Side-chain preferences of an antibody Fv modelled against a DUF3024 protein

The starting design is an antibody Fv of 235 residues that finds no well-defined position on its target, a DUF3024 domain-containing protein from Bacteroidota. All structures and binding outcomes described here are computed predictions, not measurements.

Target sequence: MEDNPGTINLLAVQIQKFVDSMRPPEEIRGKVDVGFTFVDNTLELFEIRPRWNKPDEIMHLPFAKAKLTKSRGMWRVFWKRASGQWESYEPVPEVKDLAGLFDVIRKDQYGCFFG

Starting design: VH: QVQLVQSGAEVKKPGASVKVSCKASGYFSSYLVINWMRQAPGQGLEWMGWIAAEDDETTYADKFQGRVTFTLDTSISTAYMELSRLRSDDTAVYYCARERRGGFFFVRAGVIWGQGTLVTVSS VL: DVVMTQSPLSLPVTLGQPASISCRSSQSLLDNKGINYLHWYLQKPGQSPQLLIYLASKRLSGVPDRFSGSGSGTDFTLKISRVEAEDVGVYYCMQNLQLYYTFGQGTKLEIK

In silico complex, binder last:
């Protein structure tokens, strides 16, 4: 990570800490891991693992998305339905900050993120 | 917390079919895998197969091939197992189970199990 | 077909004493990254099975540390360091290295 202080750097640090808290023990990471992208104010969290029935196909399986609306300073929260469609997370469609976002995802009250 | 709630006990005659439902208290994610097992009275666990939501694939254990069908209705967060041409030795408790997802649980083992559905096949 | 063989099938144990259950598979359950696809379940009387140990040795969250799993390849062991009354039930090993599950016959643990 570049040593450039700013809002983007702070957000990336917070996101990385959260993702690290979800990662499995190192010896298992060759079979399953968790990653993210943060591009254009859009956070996407994904599992990294082989396809269920095809071990040579490594998949990035997105399970949560959050879009920062700069004008309002709010994060819009999305989850991925079984259809493959992204849908607004209706129980908590917006959160004020990343701490709120991570709490919603960790709790997974309705099984939308970790299923 | 997510739970799996199965349909109630059923009594069937030989030759009939039974359809057991398995409803999640939460939503089905795109990466759901549901396994089906059964346990005859006083016997061990027997795997029947699985269904995956992502690619809508099914695998049936050889013993049940041609008699069992798994389906998902994602709009109501429900999985179904239908077993046809029932015999008396199909009397068993039928279970659904799903893996719990997360980066630290890559086991494809049933972590969350339904309460079981007794199916009695008698003439 | 992978065959899973448990021993003993019946295990009467004095309360507070250790217990050990063996599971042998007809094929290695070790994948090319050194991970064993062997899991242990407990089915308490009148209940659905519950996962205790996954990937041979890893305890599921909430499982007491008196339960431990060990072994590799074809030979696996579940140990209970001090048996308590709530440990009564049938223990199953299960493999899922391939696309399908195979369960052992079960080991019925009882307090004598």
């Amino acid at each position: 990570m570049e040593d450039n202080p700013g809002t983007i750097n702070l957000l990336a640090v917070q996101i990385q800490k959260f993702v690290d808290s979800m990662r499995p023990p190192e010896e298992i990471r060759g079979k399953v891991d968790v990653g993210f992208t943060f591009v254009d104010n859009t956070l996407e969290l994904f599992e990294i693992r082989p396809r269920w029935n095809k071990p040579d196909e490594i998949m990035h399986l997105p399970f949560a998305k959050a879009k920062l609306t700069k004008s309002r300073g709010m994060w819009r929260v999305f989850w991925k339905r079984a259809s493959g469609q992204w849908e607004s997370y209706e129980p908590v469609p917006e959160v004020k900050d990343l701490a709120g976002l991570f709490d919603v995802i960790r709790k997974d009250q309705y099984g939308c993120f970790f299923g | 917390q997510v739970q799996l709630v199965q349909s109630g006990a059923e009594v069937k005659k030989p030759g009939a079919s039974v359809k057991v439902s398995c409803k999640a208290s939460g939503y089905f994610s795109s990466y759901l895998v549901i396994n089906w097992m059964r346990q005859a009275p006083g016997q061990g666990l027997e795997w029947m197969g699985w269904i995956a939501a992502e690619d809508d694939e099914t695998t049936y254990a050889d013993k049940f091939q041609g008699r069992v069908t798994f389906t998902l209705d994602t709009s109501i967060s429900t999985a179904y197992m239908e077993l046809s041409r029932l015999r008396s030795d199909d009397t068993a408790v039928y279970y659904c189970a799903r893996e719990r997802r997360g980066g630290f649980f890559f086991v494809r083992a049933g972590v969350i199990w339904g309460q079981g559905t007794l199916v009695t096949v008698s003439s | 077909d992978v065959v899973m063989t448990q021993s003993p099938l019946s295990l009467p144990v004095t309360l507070g004493q250790p217990a050990s259950i063996s599971c042998r598979s007809s094929q290695s359950l070790l994948d090319n990254k050194g991970i064993n696809y062997l899991h242990w379940y407990l089915q308490k009387p009148g209940q659905s099975p519950q996962l205790l140990i996954y990937l041979a040795s890893k305890r599921l969250s909430g499982v007491p540390d008196r339960f431990s799993g060990s072994g590799s390849g074809t030979d696996f062991t579940l140990k209970i360091s001090r048996v308590e009354a709530e440990d009564v039930g049938v223990y199953y090993c299960m493999q899922n290295l391939q696309l399908y599950y195979t369960f052992g016959q079960g080991t019925k643990l009882e307090i004598k």

Residues are numbered sequentially along each chain, not by an antibody scheme. Each mutant is made from, and compared with, the best design so far, called the incumbent.

The first mutant carries heavy-chain S30Y, and predicted binding is far stronger. The Fv now settles into a defined pose, with this CDR-H1 tyrosine lying against target K80, A82 and G84 and its backbone hydrogen-bonded to those of target K80 and R81. Serine has the same backbone groups, so the benefit probably comes from the broad ring, which can cover the exposed surface around alanine and glycine. This mutant becomes the incumbent.

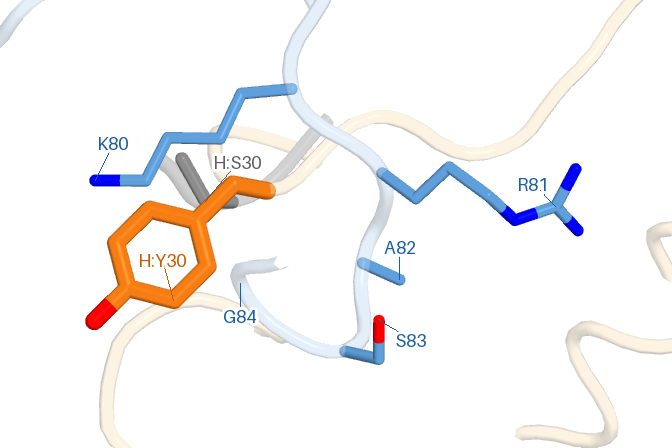
Heavy-chain S30Y, with the old side chain in gray, the new one in orange and target K80, R81, A82, S83 and G84 in blue. Throughout, dashed lines are the polar contacts of just the one model drawn; some don't hold up in repeat predictions, and the text doesn't count them.

With heavy-chain G26I and Y30W together, computed binding goes down sharply. In CDR-H1, the isoleucine rests on target Y110, which glycine only grazed, and the tryptophan keeps the tyrosine's packing partners. However, the backbone bond to target R81 disappears, and heavy-chain Y27 loses its hold on target Y110 and C112. Extra bulk may distort the loop, although neither change can be blamed alone.

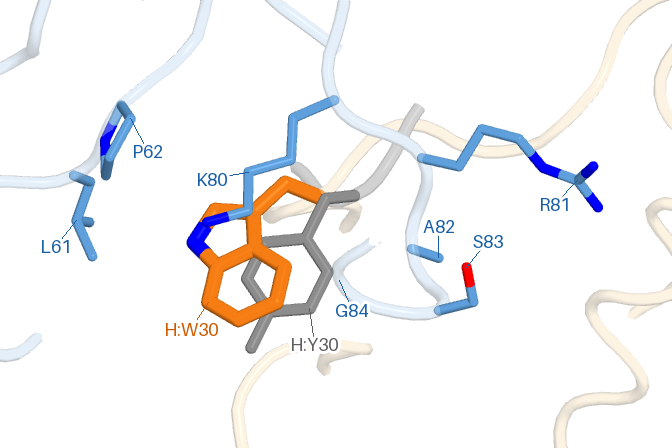
Heavy-chain Y30W beside target L61, P62 and K80 to G84.

Heavy-chain R100E, in CDR-H3, is expected to give a weaker binder. The arginine lightly touches target D108, F114 and G115, whereas the glutamate has no lasting contact. A negative charge is plausibly unwelcome near target D108 and the target's C-terminus.

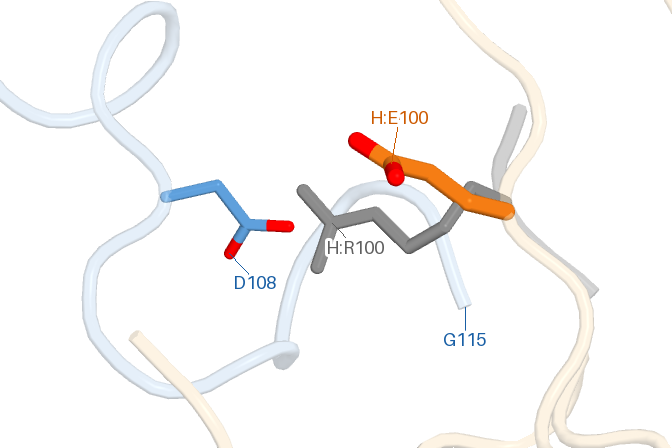
Heavy-chain R100E with target D108 and G115.

For heavy-chain Y30E combined with R100N, the predicted effect is strongly negative. The Fv can no longer be placed reliably, so new contacts cannot be assigned. Losing the ring that covers target K80, A82 and G84 is a likely cause, given how the start behaves, but removing the arginine may contribute.

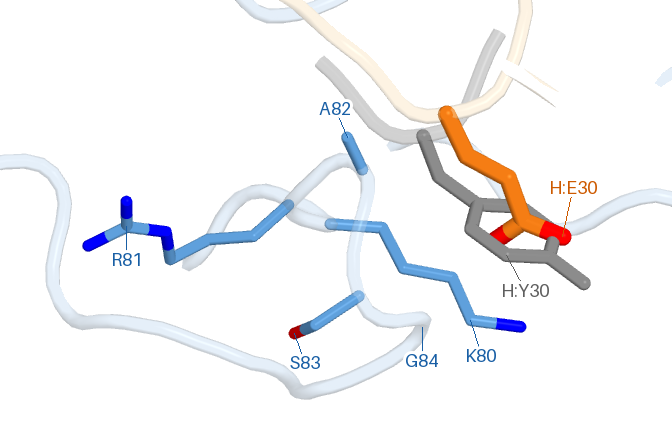
Heavy-chain Y30E with target K80 to G84.

Heavy-chain D55E, in CDR-H2, makes predicted binding much stronger. The aspartate has no steady partner, while the glutamate lies against target R51 and forms a salt bridge with it. The charge is unchanged, which suggests that the extra methylene supplies the necessary reach. Heavy-chain E54 also gains packing against target W52 and L61, and heavy-chain R100 pairs with target D108. The change joins S30Y in the incumbent.

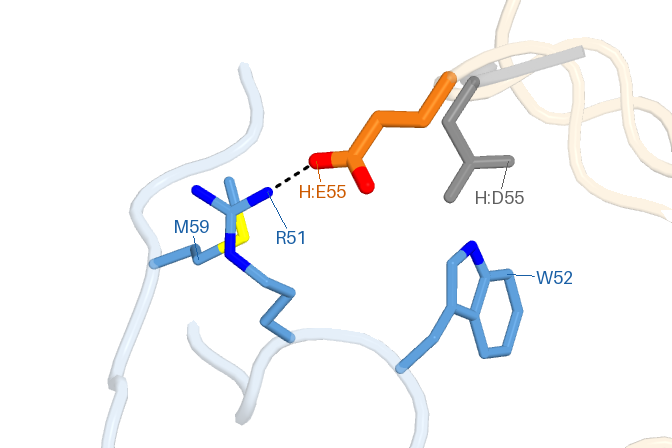
Heavy-chain D55E beside target R51, W52 and M59.

The neighboring change, heavy-chain E54Q, sends computed binding far down. The glutamate forms a salt bridge with target R49 and rests against target W52 and L61, but the glutamine merely brushes L61. Heavy-chain V33 and R108 also come away from target W52. Because the two side chains are so similar in size, the negative charge appears to be what matters.

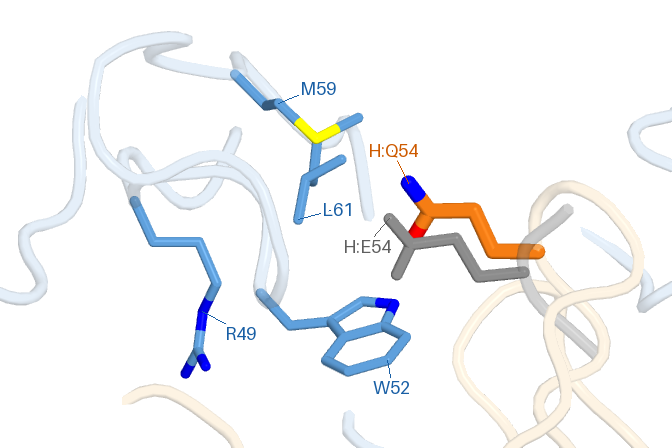
Heavy-chain E54Q with target R49, W52, M59 and L61.

The heavy-chain Y30Q mutant is expected to be a much weaker binder. Glutamine keeps the backbone bonds to target K80 and R81 and adds a hydrogen bond to K80, yet it gives up packing on target A82. Heavy-chain Y31 also loses contact with target K80. A flexible polar side chain seems a poor substitute for the ring's flat surface.

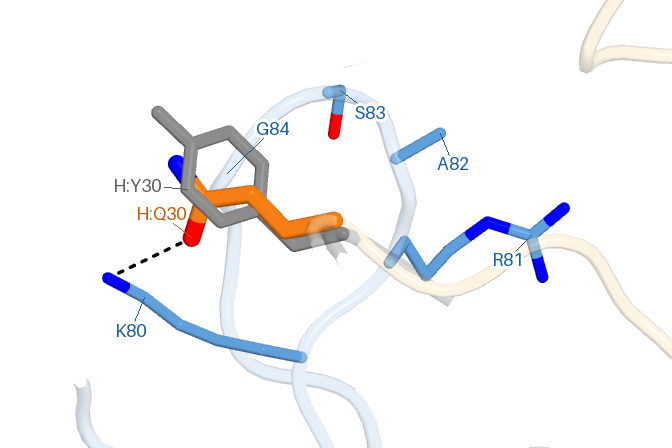
Heavy-chain Y30Q alongside target K80 to G84.

Heavy-chain R98T, at the base of CDR-H3, has a large negative predicted effect. The arginine hydrogen-bonds to the backbone of target G111 and G115, and with threonine no dependable pose emerges. Threonine is presumably too short to reach this C-terminal loop, and it may also support CDR-H3 differently.

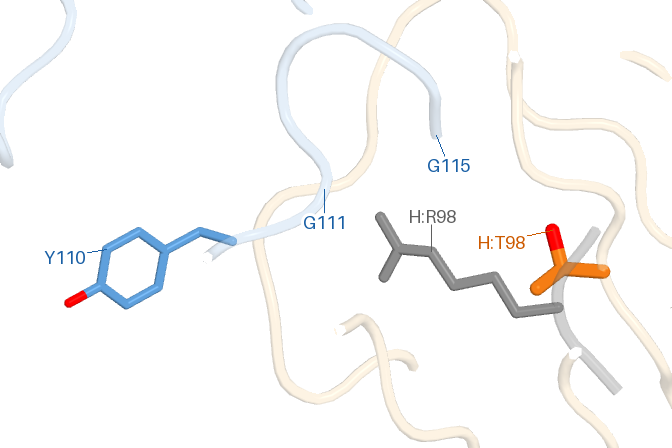
Heavy-chain R98T with target Y110, G111 and G115.

With heavy-chain S29R in CDR-H1, predicted binding is far weaker. The serine sits against target W79 and C112. The arginine keeps C112 but leaves W79, extending to target F114 and G115 and bonding to the F114 backbone. Meanwhile, heavy-chain Y30 loses its backbone bond to target R81 and its packing on target A82, and heavy-chain R108 approaches the like charge of target R49. The long side chain apparently gains contacts at its neighbor's expense.

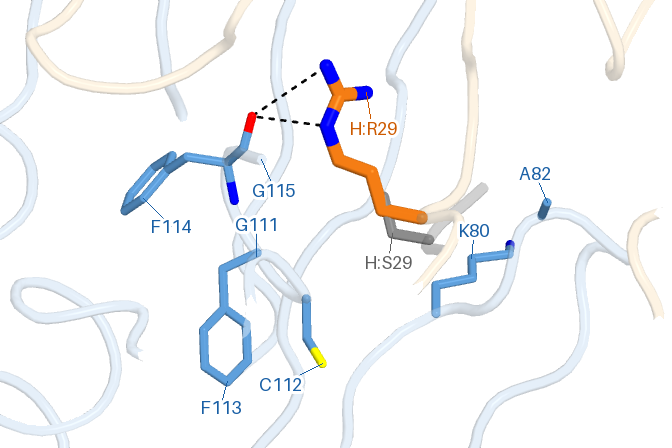
Heavy-chain S29R among target K80, A82 and G111 to G115.

When heavy-chain R98T is paired with F106Y, also in CDR-H3, computed binding goes down steeply. In the incumbent the phenylalanine lies on the nonpolar target residues I28 and V32, but the mutant has no settled pose to compare. R98T already has this effect alone, so the result says little about the added hydroxyl.

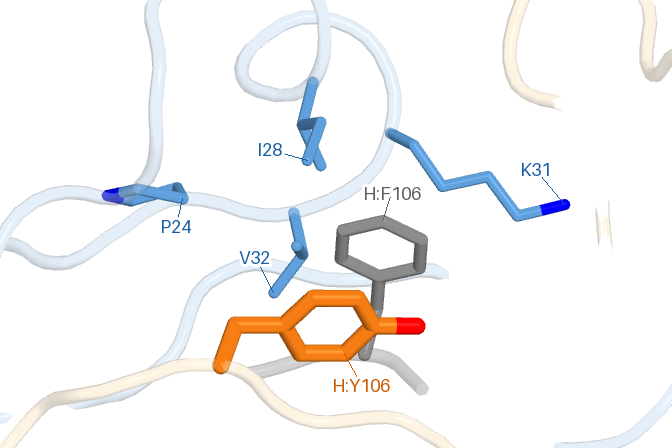
Heavy-chain F106Y, laid onto the earlier design's pose, with target P24, I28, K31 and V32.

Heavy-chain S29N together with light-chain Y37D has a positive predicted effect. The asparagine preserves the serine's contacts with target W79 and C112 and adds a hydrogen bond to the target G111 backbone. In CDR-L1, the aspartate forms a salt bridge with target K31, which the tyrosine only skimmed. Elsewhere, heavy-chain R100 pairs with target E47 and heavy-chain Y30 reaches target S83, while heavy-chain Y31 and V33 give up some contacts. Both changes look chemically suitable, but their contributions cannot be separated. Both pass into the incumbent.

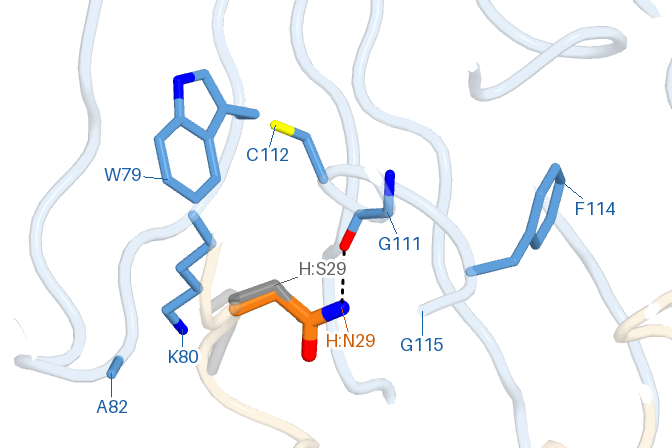
Heavy-chain S29N with target residues including W79, G111 and C112.

Predicted binding is much weaker after heavy-chain G102V in CDR-H3. The glycine lies at the edge of contact with target V32, E47 and R49, and the valine engages nothing consistently. The salt bridges from heavy-chain E55 to target R51 and from heavy-chain R100 to target E47 are lost. Glycine may permit a loop shape that a branched side chain cannot adopt.

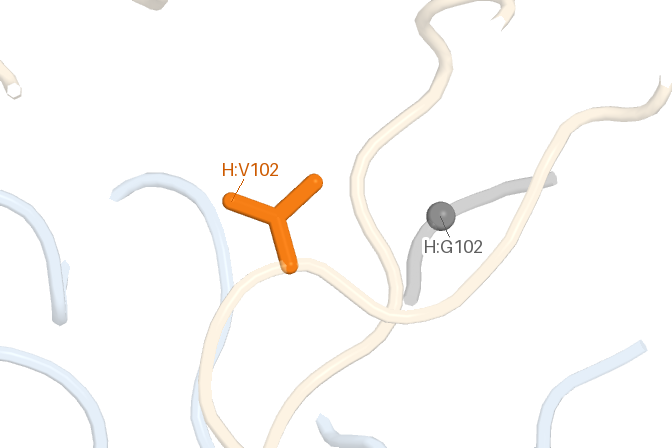
Heavy-chain G102V, with the old binder laid onto the new pose and no target residue close enough to be drawn.

Heavy-chain F28A, in CDR-H1, is expected to yield a far weaker binder. Either residue makes the same backbone bond to target A82, so the local contacts do not explain the result. The pose shifts, however, and heavy-chain V2, Y27 and N29 lose interactions with target Y110 or G111. The phenylalanine may therefore brace the loop from within the antibody.

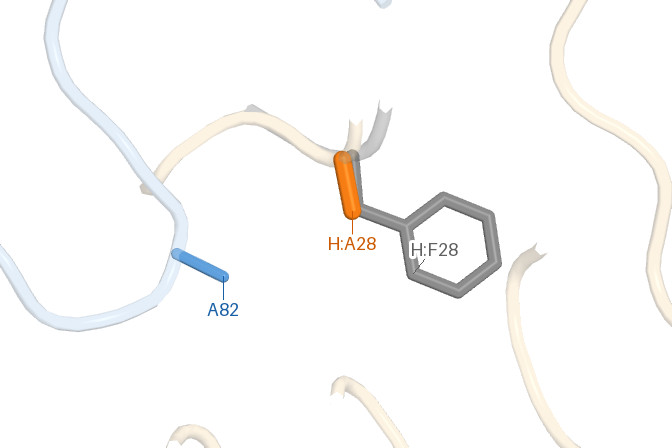
Heavy-chain F28A next to target A82.

With heavy-chain Y30L, computed binding goes down. Leucine retains the backbone bonds and the packing on target K80, A82 and G84, but no longer touches target S83. A nonpolar side chain seems to do much of the tyrosine's work while covering less surface. The incumbent is retained.

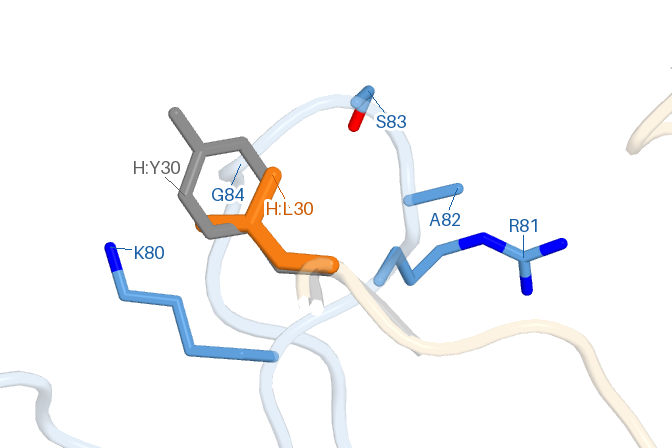
Heavy-chain Y30L against target K80 to G84.

The best design of the series thus carries heavy-chain S29N, S30Y and D55E with light-chain Y37D. Its interface is modelled with confidence, and its predicted binding is far stronger than that of the start.

Final design: VH: QVQLVQSGAEVKKPGASVKVSCKASGYFNYYLVINWMRQAPGQGLEWMGWIAAEEDETTYADKFQGRVTFTLDTSISTAYMELSRLRSDDTAVYYCARERRGGFFFVRAGVIWGQGTLVTVSS VL: DVVMTQSPLSLPVTLGQPASISCRSSQSLLDNKGINDLHWYLQKPGQSPQLLIYLASKRLSGVPDRFSGSGSGTDFTLKISRVEAEDVGVYYCMQNLQLYYTFGQGTKLEIK

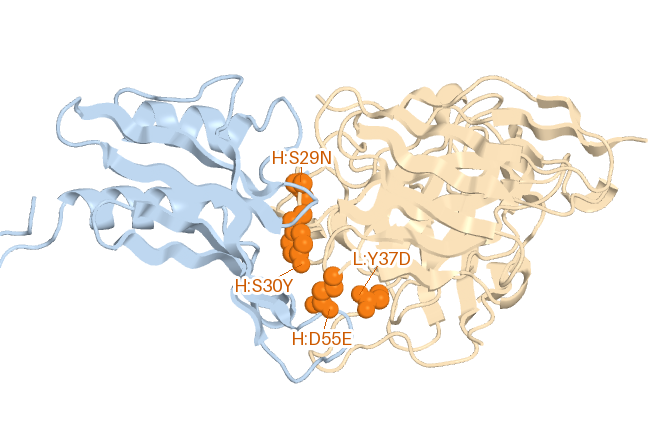
The whole final complex, with the target in pale blue, the binder in pale orange and the side chains that differ from the start as orange spheres.

Against this target, the predictions favor a CDR-H1 that pairs backbone to backbone with target K80 to A82 and Y110. Tyrosine is the best residue tried at heavy-chain position 30, with leucine behind it and serine and glutamine far behind. Phenylalanine is preferred at heavy-chain position 28, and a compact polar residue at position 29. Around this loop, the predictions favor acids that reach the target's basic residues: heavy-chain E54 for target R49, heavy-chain E55 for target R51 and, less certainly, light-chain D37 for target K31. In CDR-H3 they favor heavy-chain R98 and R100, whose long side chains bond to the backbone of the target's C-terminal loop. The heavy-chain changes they disfavor include neutralizing E54, shortening E55 or R98, reversing the charge of R100 and placing arginine at position 29. They also argue for keeping heavy-chain F28 and G102, which appear to shape the binding loops despite little direct contact with the target.